# A nanobody against HSP20 from Syntrophoarchaeum

The target, heat shock protein HSP20 or a domain of it: MVDLPEEVFTTPPRDPIVDLFLADGEIHVTCELLGVDEESIHVCVKERTLVIHATGGMDIHTREIWLPVPVETDEIKKHYKNGVLEIILKQRSS

The starting nanobody: QVQLQESGGGLVQAGGSLRLSCAASGNISSSNSYGWYRQAPGKEREFVAAIDRYGVTLYADSVKGRFTISRDNAKNTVYLQMNSLKPEDTAVYYCASFPDPYWGQGTQVTVSS

Here is the predicted structure of the unmutated complex.
């Protein structure tokens, strides 16, 4: 197999695959999650880590996203459309 | 991939002020929100303040009104302006990035009474 020169793969920075936004009392997370079955998407919070599991075909997708503050774990809103998962978390008091 | 370097810590009298800086370098596109945390001896690391990529801020109740987080995107630097310092603010202050967590090595702030 012939290795390609590394110069061929210079790529400009792209938008982040995961983004996190602060809002009043909430944390909003968007995650690019291509090629998954929407019904397979499972989201939970373990300590300060948002964990996303999903499958698409034979592929398993796992993402761990660190949260800056504690959040409520008993009601997590999620919405998946056009390859993007949006998660809304409610902040918990320190 | 992201490197964070804190500076600006030191010894200050109660009621005084300090400004901490956190310089970010490396591939910052994947982790472009930042926070300050602090850890006093014998205590767990606690949240102080955060700022997202749009400049929206969040503060711990214990510092609200006294501390201000800000960012200078041209310099890839995050600041913590600390006013009206109290001895209970004594800690090592850490800068962190999110959603991908990277941590600086910390800077000591000591507030004498």
């Amino acid at each position: 197999m012939v290795d390609l020169p590394e110069e061929v793969f210079t790529t400009p920075p792209r938008d982040p695959i995961v983004d996190l936004f602060l809002a009043d009392g909430e944390i909003h997370v968007t995650c690019e999650l291509l090629g998954v079955d929407e019904e397979s998407i499972h989201v939970c919070v373990k300590e300060r880590t948002l964990v996303i599991h999903a499958t698409g075909g034979m592929d398993i997708h796992t993402r761990e996203i660190w949260l800056p503050v504690p959040v409520e774990t008993d009601e997590i809103k999620k919405h998946y459309k056009n390859g993007v998962l949006e998660i809304i978390l409610k902040q918990r008091s320190s | 991939q992201v490197q964070l370097q804190e500076s600006g810590g030191g010894l200050v009298q109660a009621g005084g002020s300090l400004r901490l800086s956190c310089a970010a370098s490396g591939n910052i596109s994947s982790s472009n929100s930042y926070g300050w945390y602090r850890q006093a001896p014998g205590k767990e690391r606690e949240f102080v303040a955060a700022i997202d990529r749009y400049g929206v801020t969040l503060y711990a109740d214990s510092v609200k009104g006294r501390f201000t987080i800000s960012r200078d995107n041209a310099k890839n630097t995050v600041y913590l302006q600390m006013n009206s310092l109290k001895p209970e603010d004594t800690a090592v202050y850490y800068c962190a990035s999110f959603p991908d967590p990277y941590w600086g090595q910390g800077t000591q702030v000591t507030v004498s009474s």

The site combines target strand residues V18 to L22 and W66 with loop residues including P68, V69, P70, Q91 and S94. The binder's CDR2 lies along D19, F21 and L22, its CDR3 meets V18, L20, W66 and P68, and its framework touches W66, P68 and V69. Numbering is sequential along each chain, without an antibody scheme.

All structures and binding effects here come from computation rather than measurement. Each candidate is built on and compared with the reference, the best design so far. Changes always concern binder residues.

## Y54→F/L58→V

The Y54→F/L58→V candidate is predicted to bind more avidly than the starting design, and becomes the reference. In CDR2, position 54 loses a hydroxyl but stays against target F21. The shorter V58 keeps target Q91 and trades V69 for L22. The framework also gains contacts: Y37 packs against target P68, F47 against P70, and D61 forms a backbone hydrogen bond with S94. A smaller residue at 58 may let the surfaces settle closer, though neither change is tested alone.

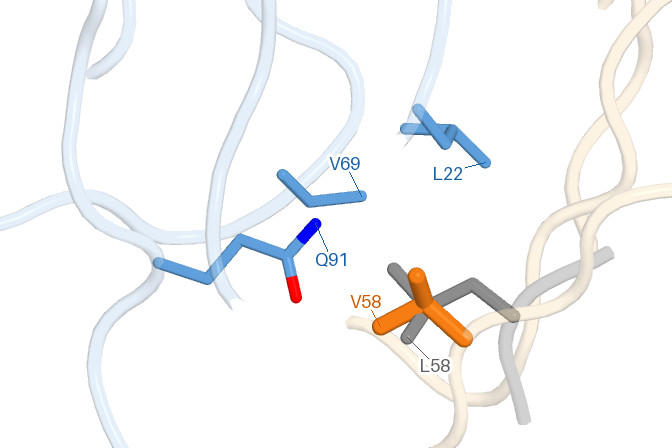
L58→V beside target L22, V69 and Q91, with the old side chain gray, the new one orange and target residues blue. Each close-up shows one of several predicted models, with close polar atoms joined by dashes; the description keeps to bonds found in a majority of the models.

## R53→K/F98→L

For R53→K/F98→L, the predicted verdict is a severely impaired binder. In the reference, R53 forms a salt bridge with target D19, while F98 in CDR3 lies against target L20, W66 and P68. Lysine keeps the charge and leucine the hydrophobicity, yet no reliable complex emerges. Either change could be responsible.

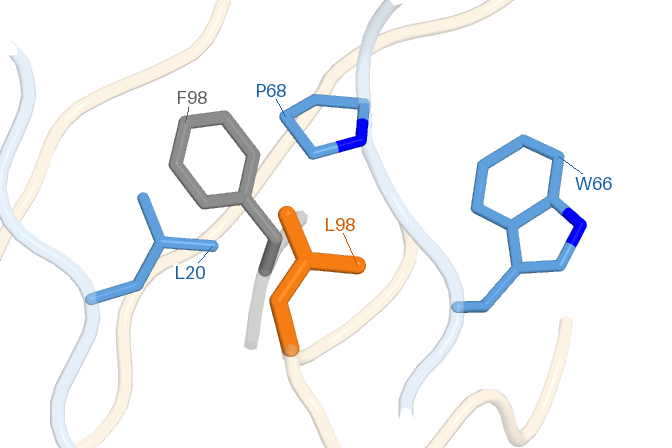
F98→L with target L20, W66 and P68.

## D52→P/F98→A

With D52→P/F98→A, the modelled interaction is badly undermined. D52 in CDR2 normally hydrogen-bonds to the backbone of target L22, which a proline side chain cannot do, and alanine removes the ring at 98. Both losses plausibly matter, but the binder's placement is too uncertain to say more.

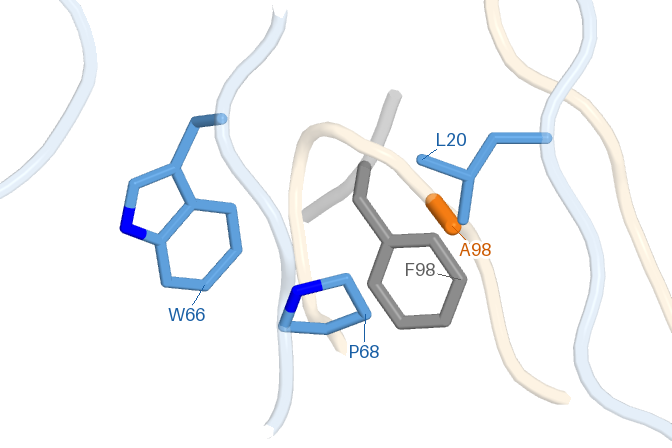
F98→A with target L20, W66 and P68.

## S33→A/V58→L

The binder carrying S33→A/V58→L is predicted to underperform the reference. Position 33 in CDR1 only grazes target L20, as either serine or alanine. The restored leucine returns from target L22 to V69, and the contacts of binder F47 with P70 and D61 with S94 disappear, despite a new hydrogen bond from binder N32 to target D19. This reversal suggests that valine suits position 58, although A33 may share the cost.

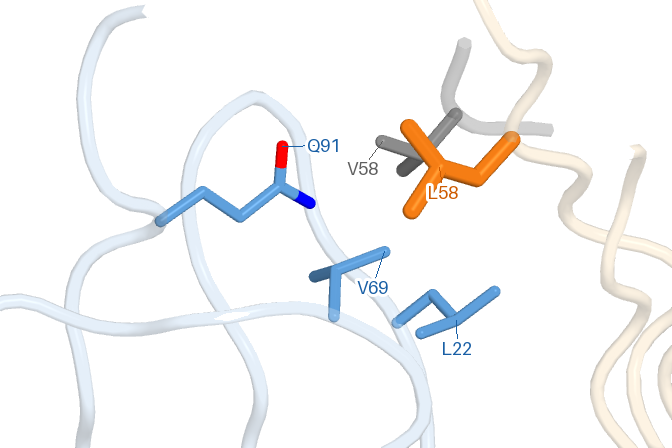
V58→L with target L22, V69 and Q91.

## P101→F

The P101→F candidate is expected to bind far worse. Phenylalanine touches target W66, as this CDR3 proline does, so the contacts alone do not explain the drop. The large ring may crowd its surroundings, or the loop may lose a useful shape.

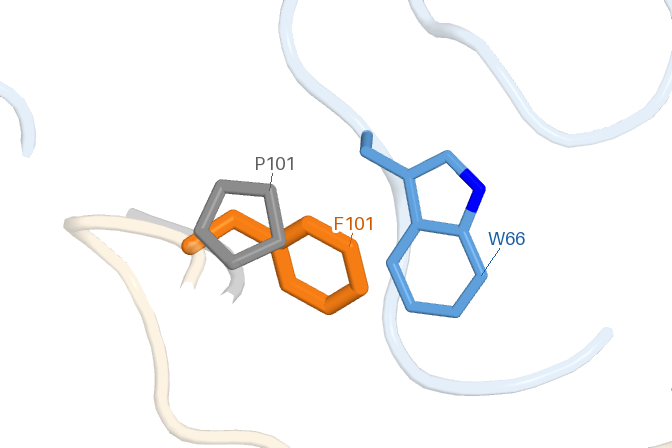
P101→F next to target W66.

## S97→R/F98→Q

It would seem that S97→R/F98→Q leaves predicted affinity much lower. S97, which only brushes target W66, becomes long and charged, and the ring at 98 becomes a polar amide. No dependable binding mode is found, possibly because such polar groups suit the hydrophobic L20, W66 and P68 poorly.

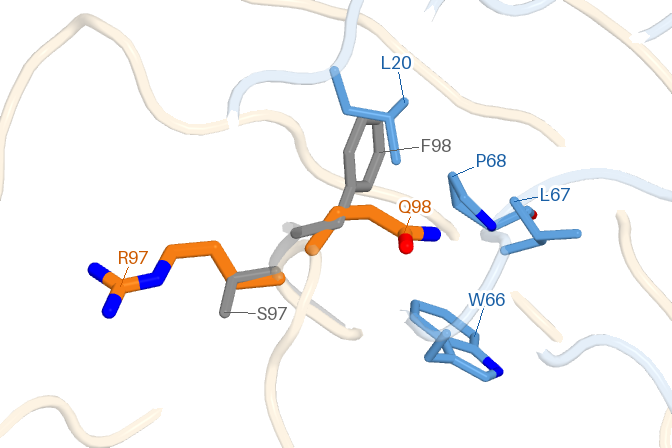
F98→Q and S97→R, laid onto the reference's pose, with target L20, W66, L67 and P68.

## V58→D/F98→L

The V58→D/F98→L candidate is predicted to bind far less avidly than the reference. It puts a carboxylate where valine meets target L22 and Q91, and again removes the aromatic ring at 98. The complex cannot be modelled with confidence. Burying a charge is generally costly, but the two effects are not separated here.

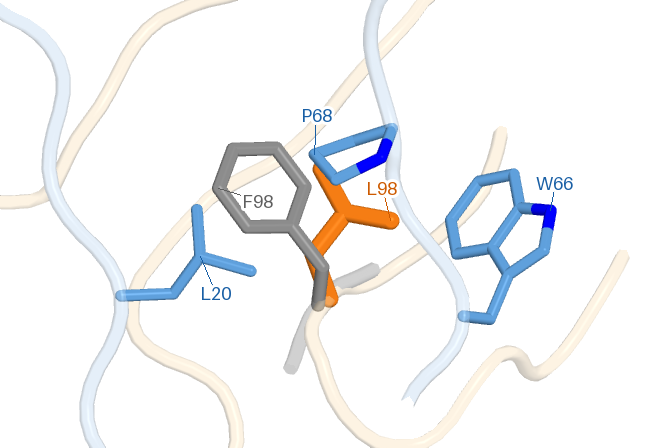
F98→L, laid onto the reference's pose, with target L20, W66 and P68.

## S97→G

For S97→G, the computed verdict is an impaired binder. The faint contact with target W66 is gone. Binder Y37 shifts its packing from target P68 to R48, F47 picks up P68, and V58 loses L22. Glycine may loosen CDR3 enough to alter how the whole binder sits.

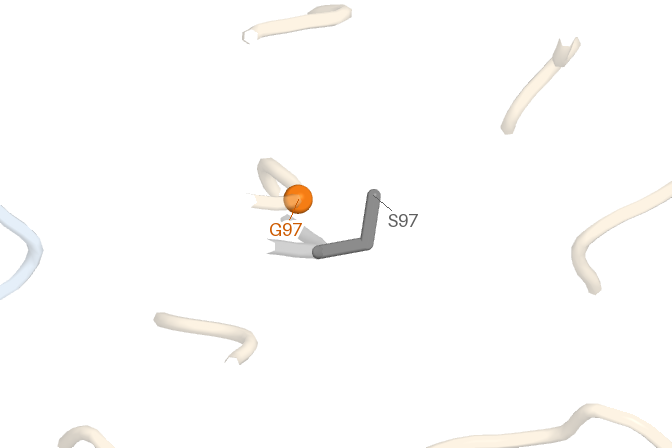
S97→G, with no target residue close enough to be drawn.

## P101→D

Owing to P101→D, the predicted interaction is severely weakened, with no well-defined complex. Proline offers target W66 a compact nonpolar surface, and a charged, strongly hydrated aspartate is probably a poor substitute against the indole ring.

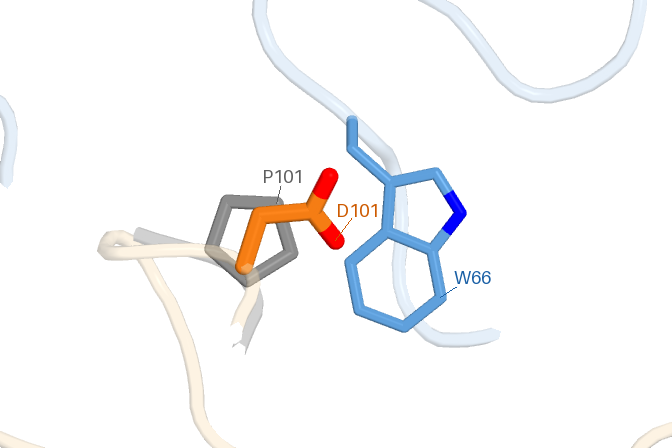
P101→D, laid onto the reference's pose, beside target W66.

## S33→G

The binder carrying S33→G is predicted to outperform the reference and takes its place, keeping F54 and V58. Serine only skims target L20, and glycine makes no persistent contact, so direct contacts do not account for the gain. Removing the side chain may give neighbouring residues room or ease the CDR1 backbone.

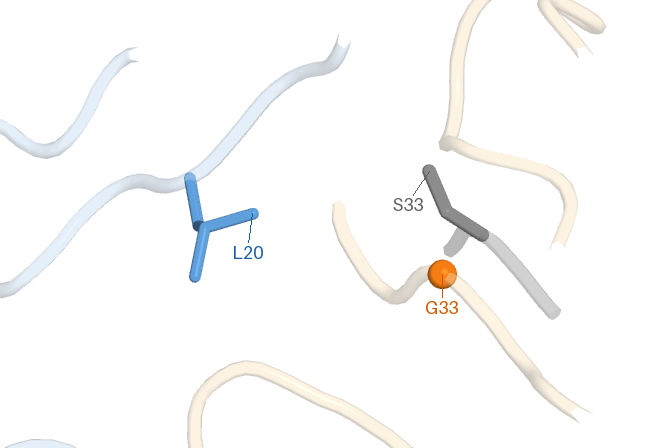
S33→G near target L20.

## A96→I/F98→M

The A96→I/F98→M candidate is expected to bind far worse than the new reference. There, A96 in CDR3 rests against target W66 alongside F98. Isoleucine adds branched bulk, while methionine replaces a rigid ring with a flexible chain. Both are hydrophobic, yet no trustworthy arrangement results, which suggests that shape matters here too.

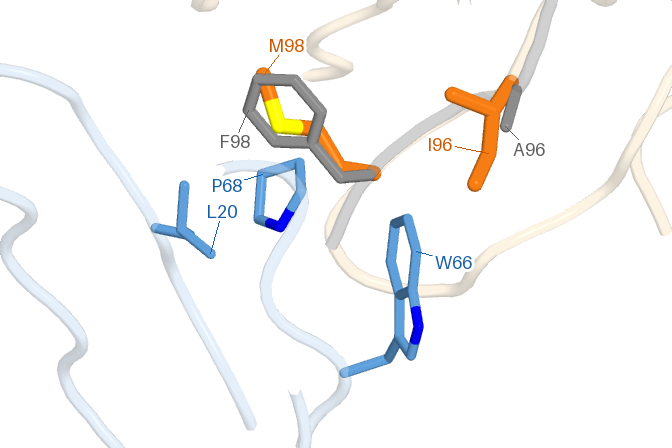
F98→M and A96→I with target L20, W66 and P68.

## D52→L/V58→W

D52→L/V58→W appears to leave computed affinity much lower. In the current reference, D52 touches target F21 and L22 and hydrogen-bonds to the L22 backbone, while V58 fits among L22, V69 and Q91. Leucine cannot supply that bond, and tryptophan may be too large for valine's space. With the binder's position unresolved, neither explanation is established.

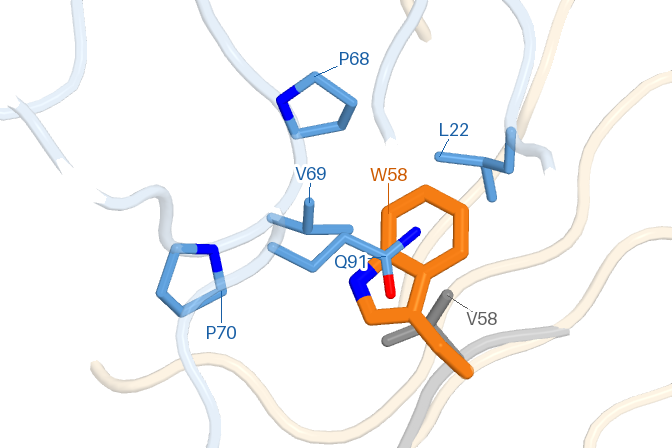
V58→W, laid onto the reference's pose, with target L22, P68, V69, P70 and Q91.

## F98→M

The F98→M candidate is expected to bind far less avidly. Methionine keeps target P68 but loses L20 and W66. Binder A96 also parts from W66, and V58 from V69. This change is thus damaging even without A96→I, perhaps because a slender chain cannot cover the patch as a ring does.

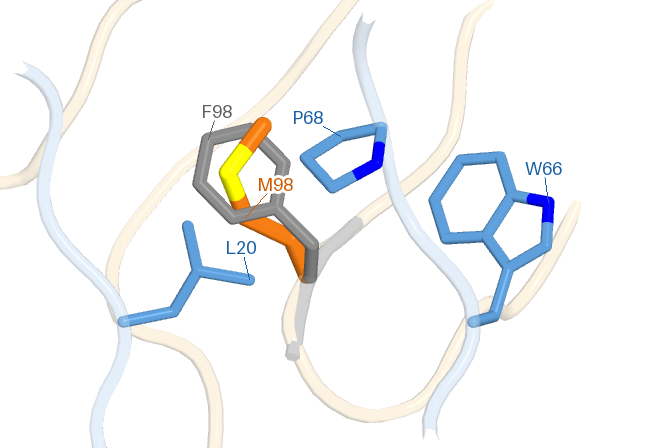
F98→M with target L20, W66 and P68.

## F98→L

For F98→L alone, the predicted verdict is a greatly impaired binder. Leucine retains target W66 and P68 but no longer reaches L20. Binder V58 loses V69 and Q91, and A96 loses W66. This change could by itself account for the poor results of the earlier pairs containing it.

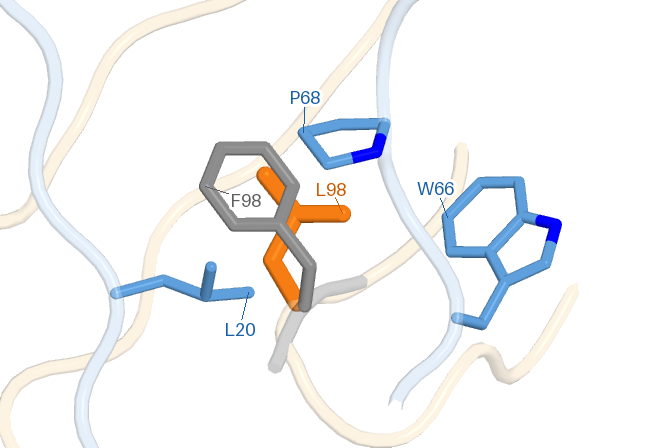
F98→L with target L20, W66 and P68.

## F98→I

With F98→I, the modelled interaction is sharply undermined. Isoleucine holds target L20 and P68 but gives up W66, and binder V58 loses V69. Methionine, leucine and isoleucine each cover only part of the patch, so phenylalanine's broad, flat ring seems necessary to span it.

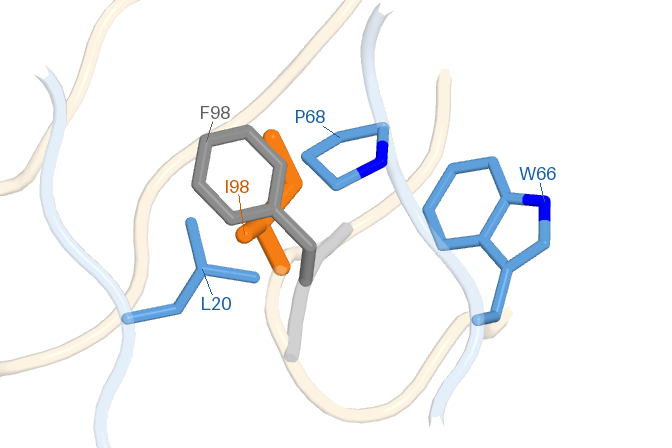
F98→I with target L20, W66 and P68.

## R53→K/P101→A

The binder carrying R53→K/P101→A is predicted to roughly match the reference, which is retained. Lysine preserves the salt bridge with target D19, and alanine still rests on W66. Unless the changes offset each other, position 53 accepts either cation, and position 101 needs a small nonpolar residue more than proline specifically. That reading also fits the results for phenylalanine and aspartate at 101.

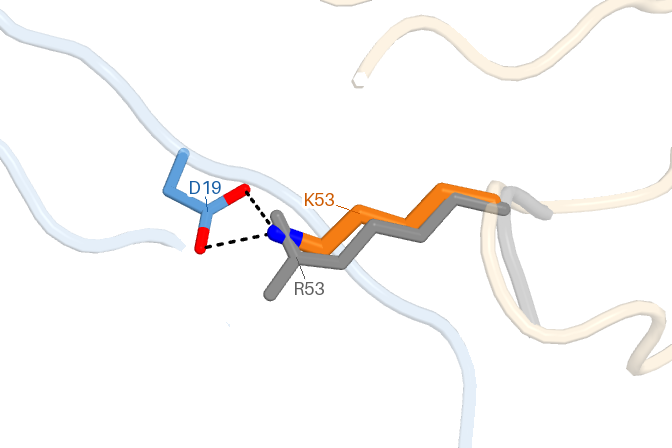
R53→K with target D19.

## V56→T

The V56→T candidate is expected to bind about as well as the reference and is not adopted. Threonine has nearly the shape of this CDR2 valine and keeps its contact with target L22. The added hydroxyl apparently makes little difference.

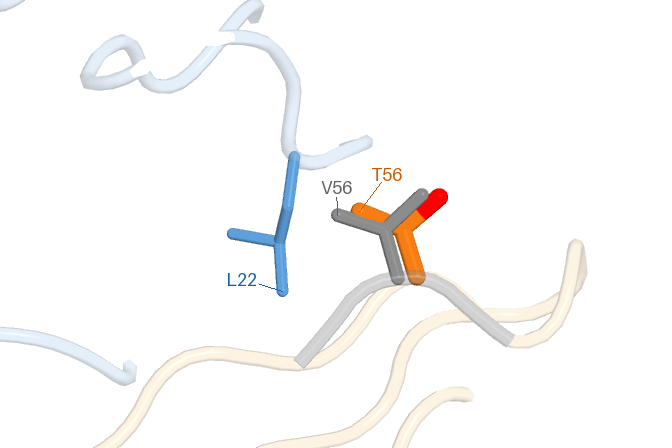
V56→T beside target L22.

## The resulting design

The best design overall carries S33→G/Y54→F/L58→V. It is predicted to bind far better than the starting nanobody, and its interface is modelled with confidence.

Its sequence: QVQLQESGGGLVQAGGSLRLSCAASGNISSSNGYGWYRQAPGKEREFVAAIDRFGVTVYADSVKGRFTISRDNAKNTVYLQMNSLKPEDTAVYYCASFPDPYWGQGTQVTVSS

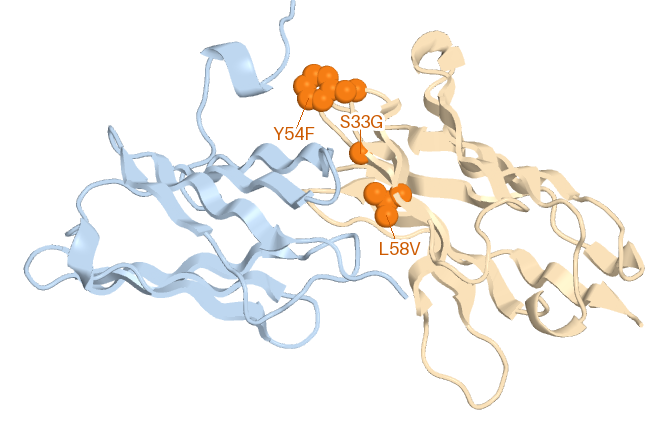
The whole final complex, with the target pale blue, the binder pale orange and side chains that differ from the start as orange spheres.

## What this target asks of a binder

The predictions favor, above all, phenylalanine at binder position 98, spanning target L20, W66 and P68. Around W66 they favor compact residues: alanine at 96, serine at 97, and proline or alanine at 101. Binder Y37 and W103 complete the packing on W66, and P99 meets V18, though these remain unvaried.

Along the target's D19 to L22 strand, the favored CDR2 keeps D52 for its hydrogen bond to the L22 backbone, a positive charge at 53 for D19, phenylalanine at 54 against F21, and valine or threonine at 56 against L22. Valine at 58 fits among L22, V69 and Q91, and comes with framework contacts to P70 and S94. The evidence for 52, 53, 54 and 58 rests on paired changes and is less certain. In CDR1, glycine is preferred at 33.

The predictions argue against aliphatic replacements at 98, a large ring or negative charge at 101, and glycine at 97. More tentatively, they disfavor polar residues at 98, added bulk at 96 or 97, bulk or charge at 58, and loss of the aspartate at 52.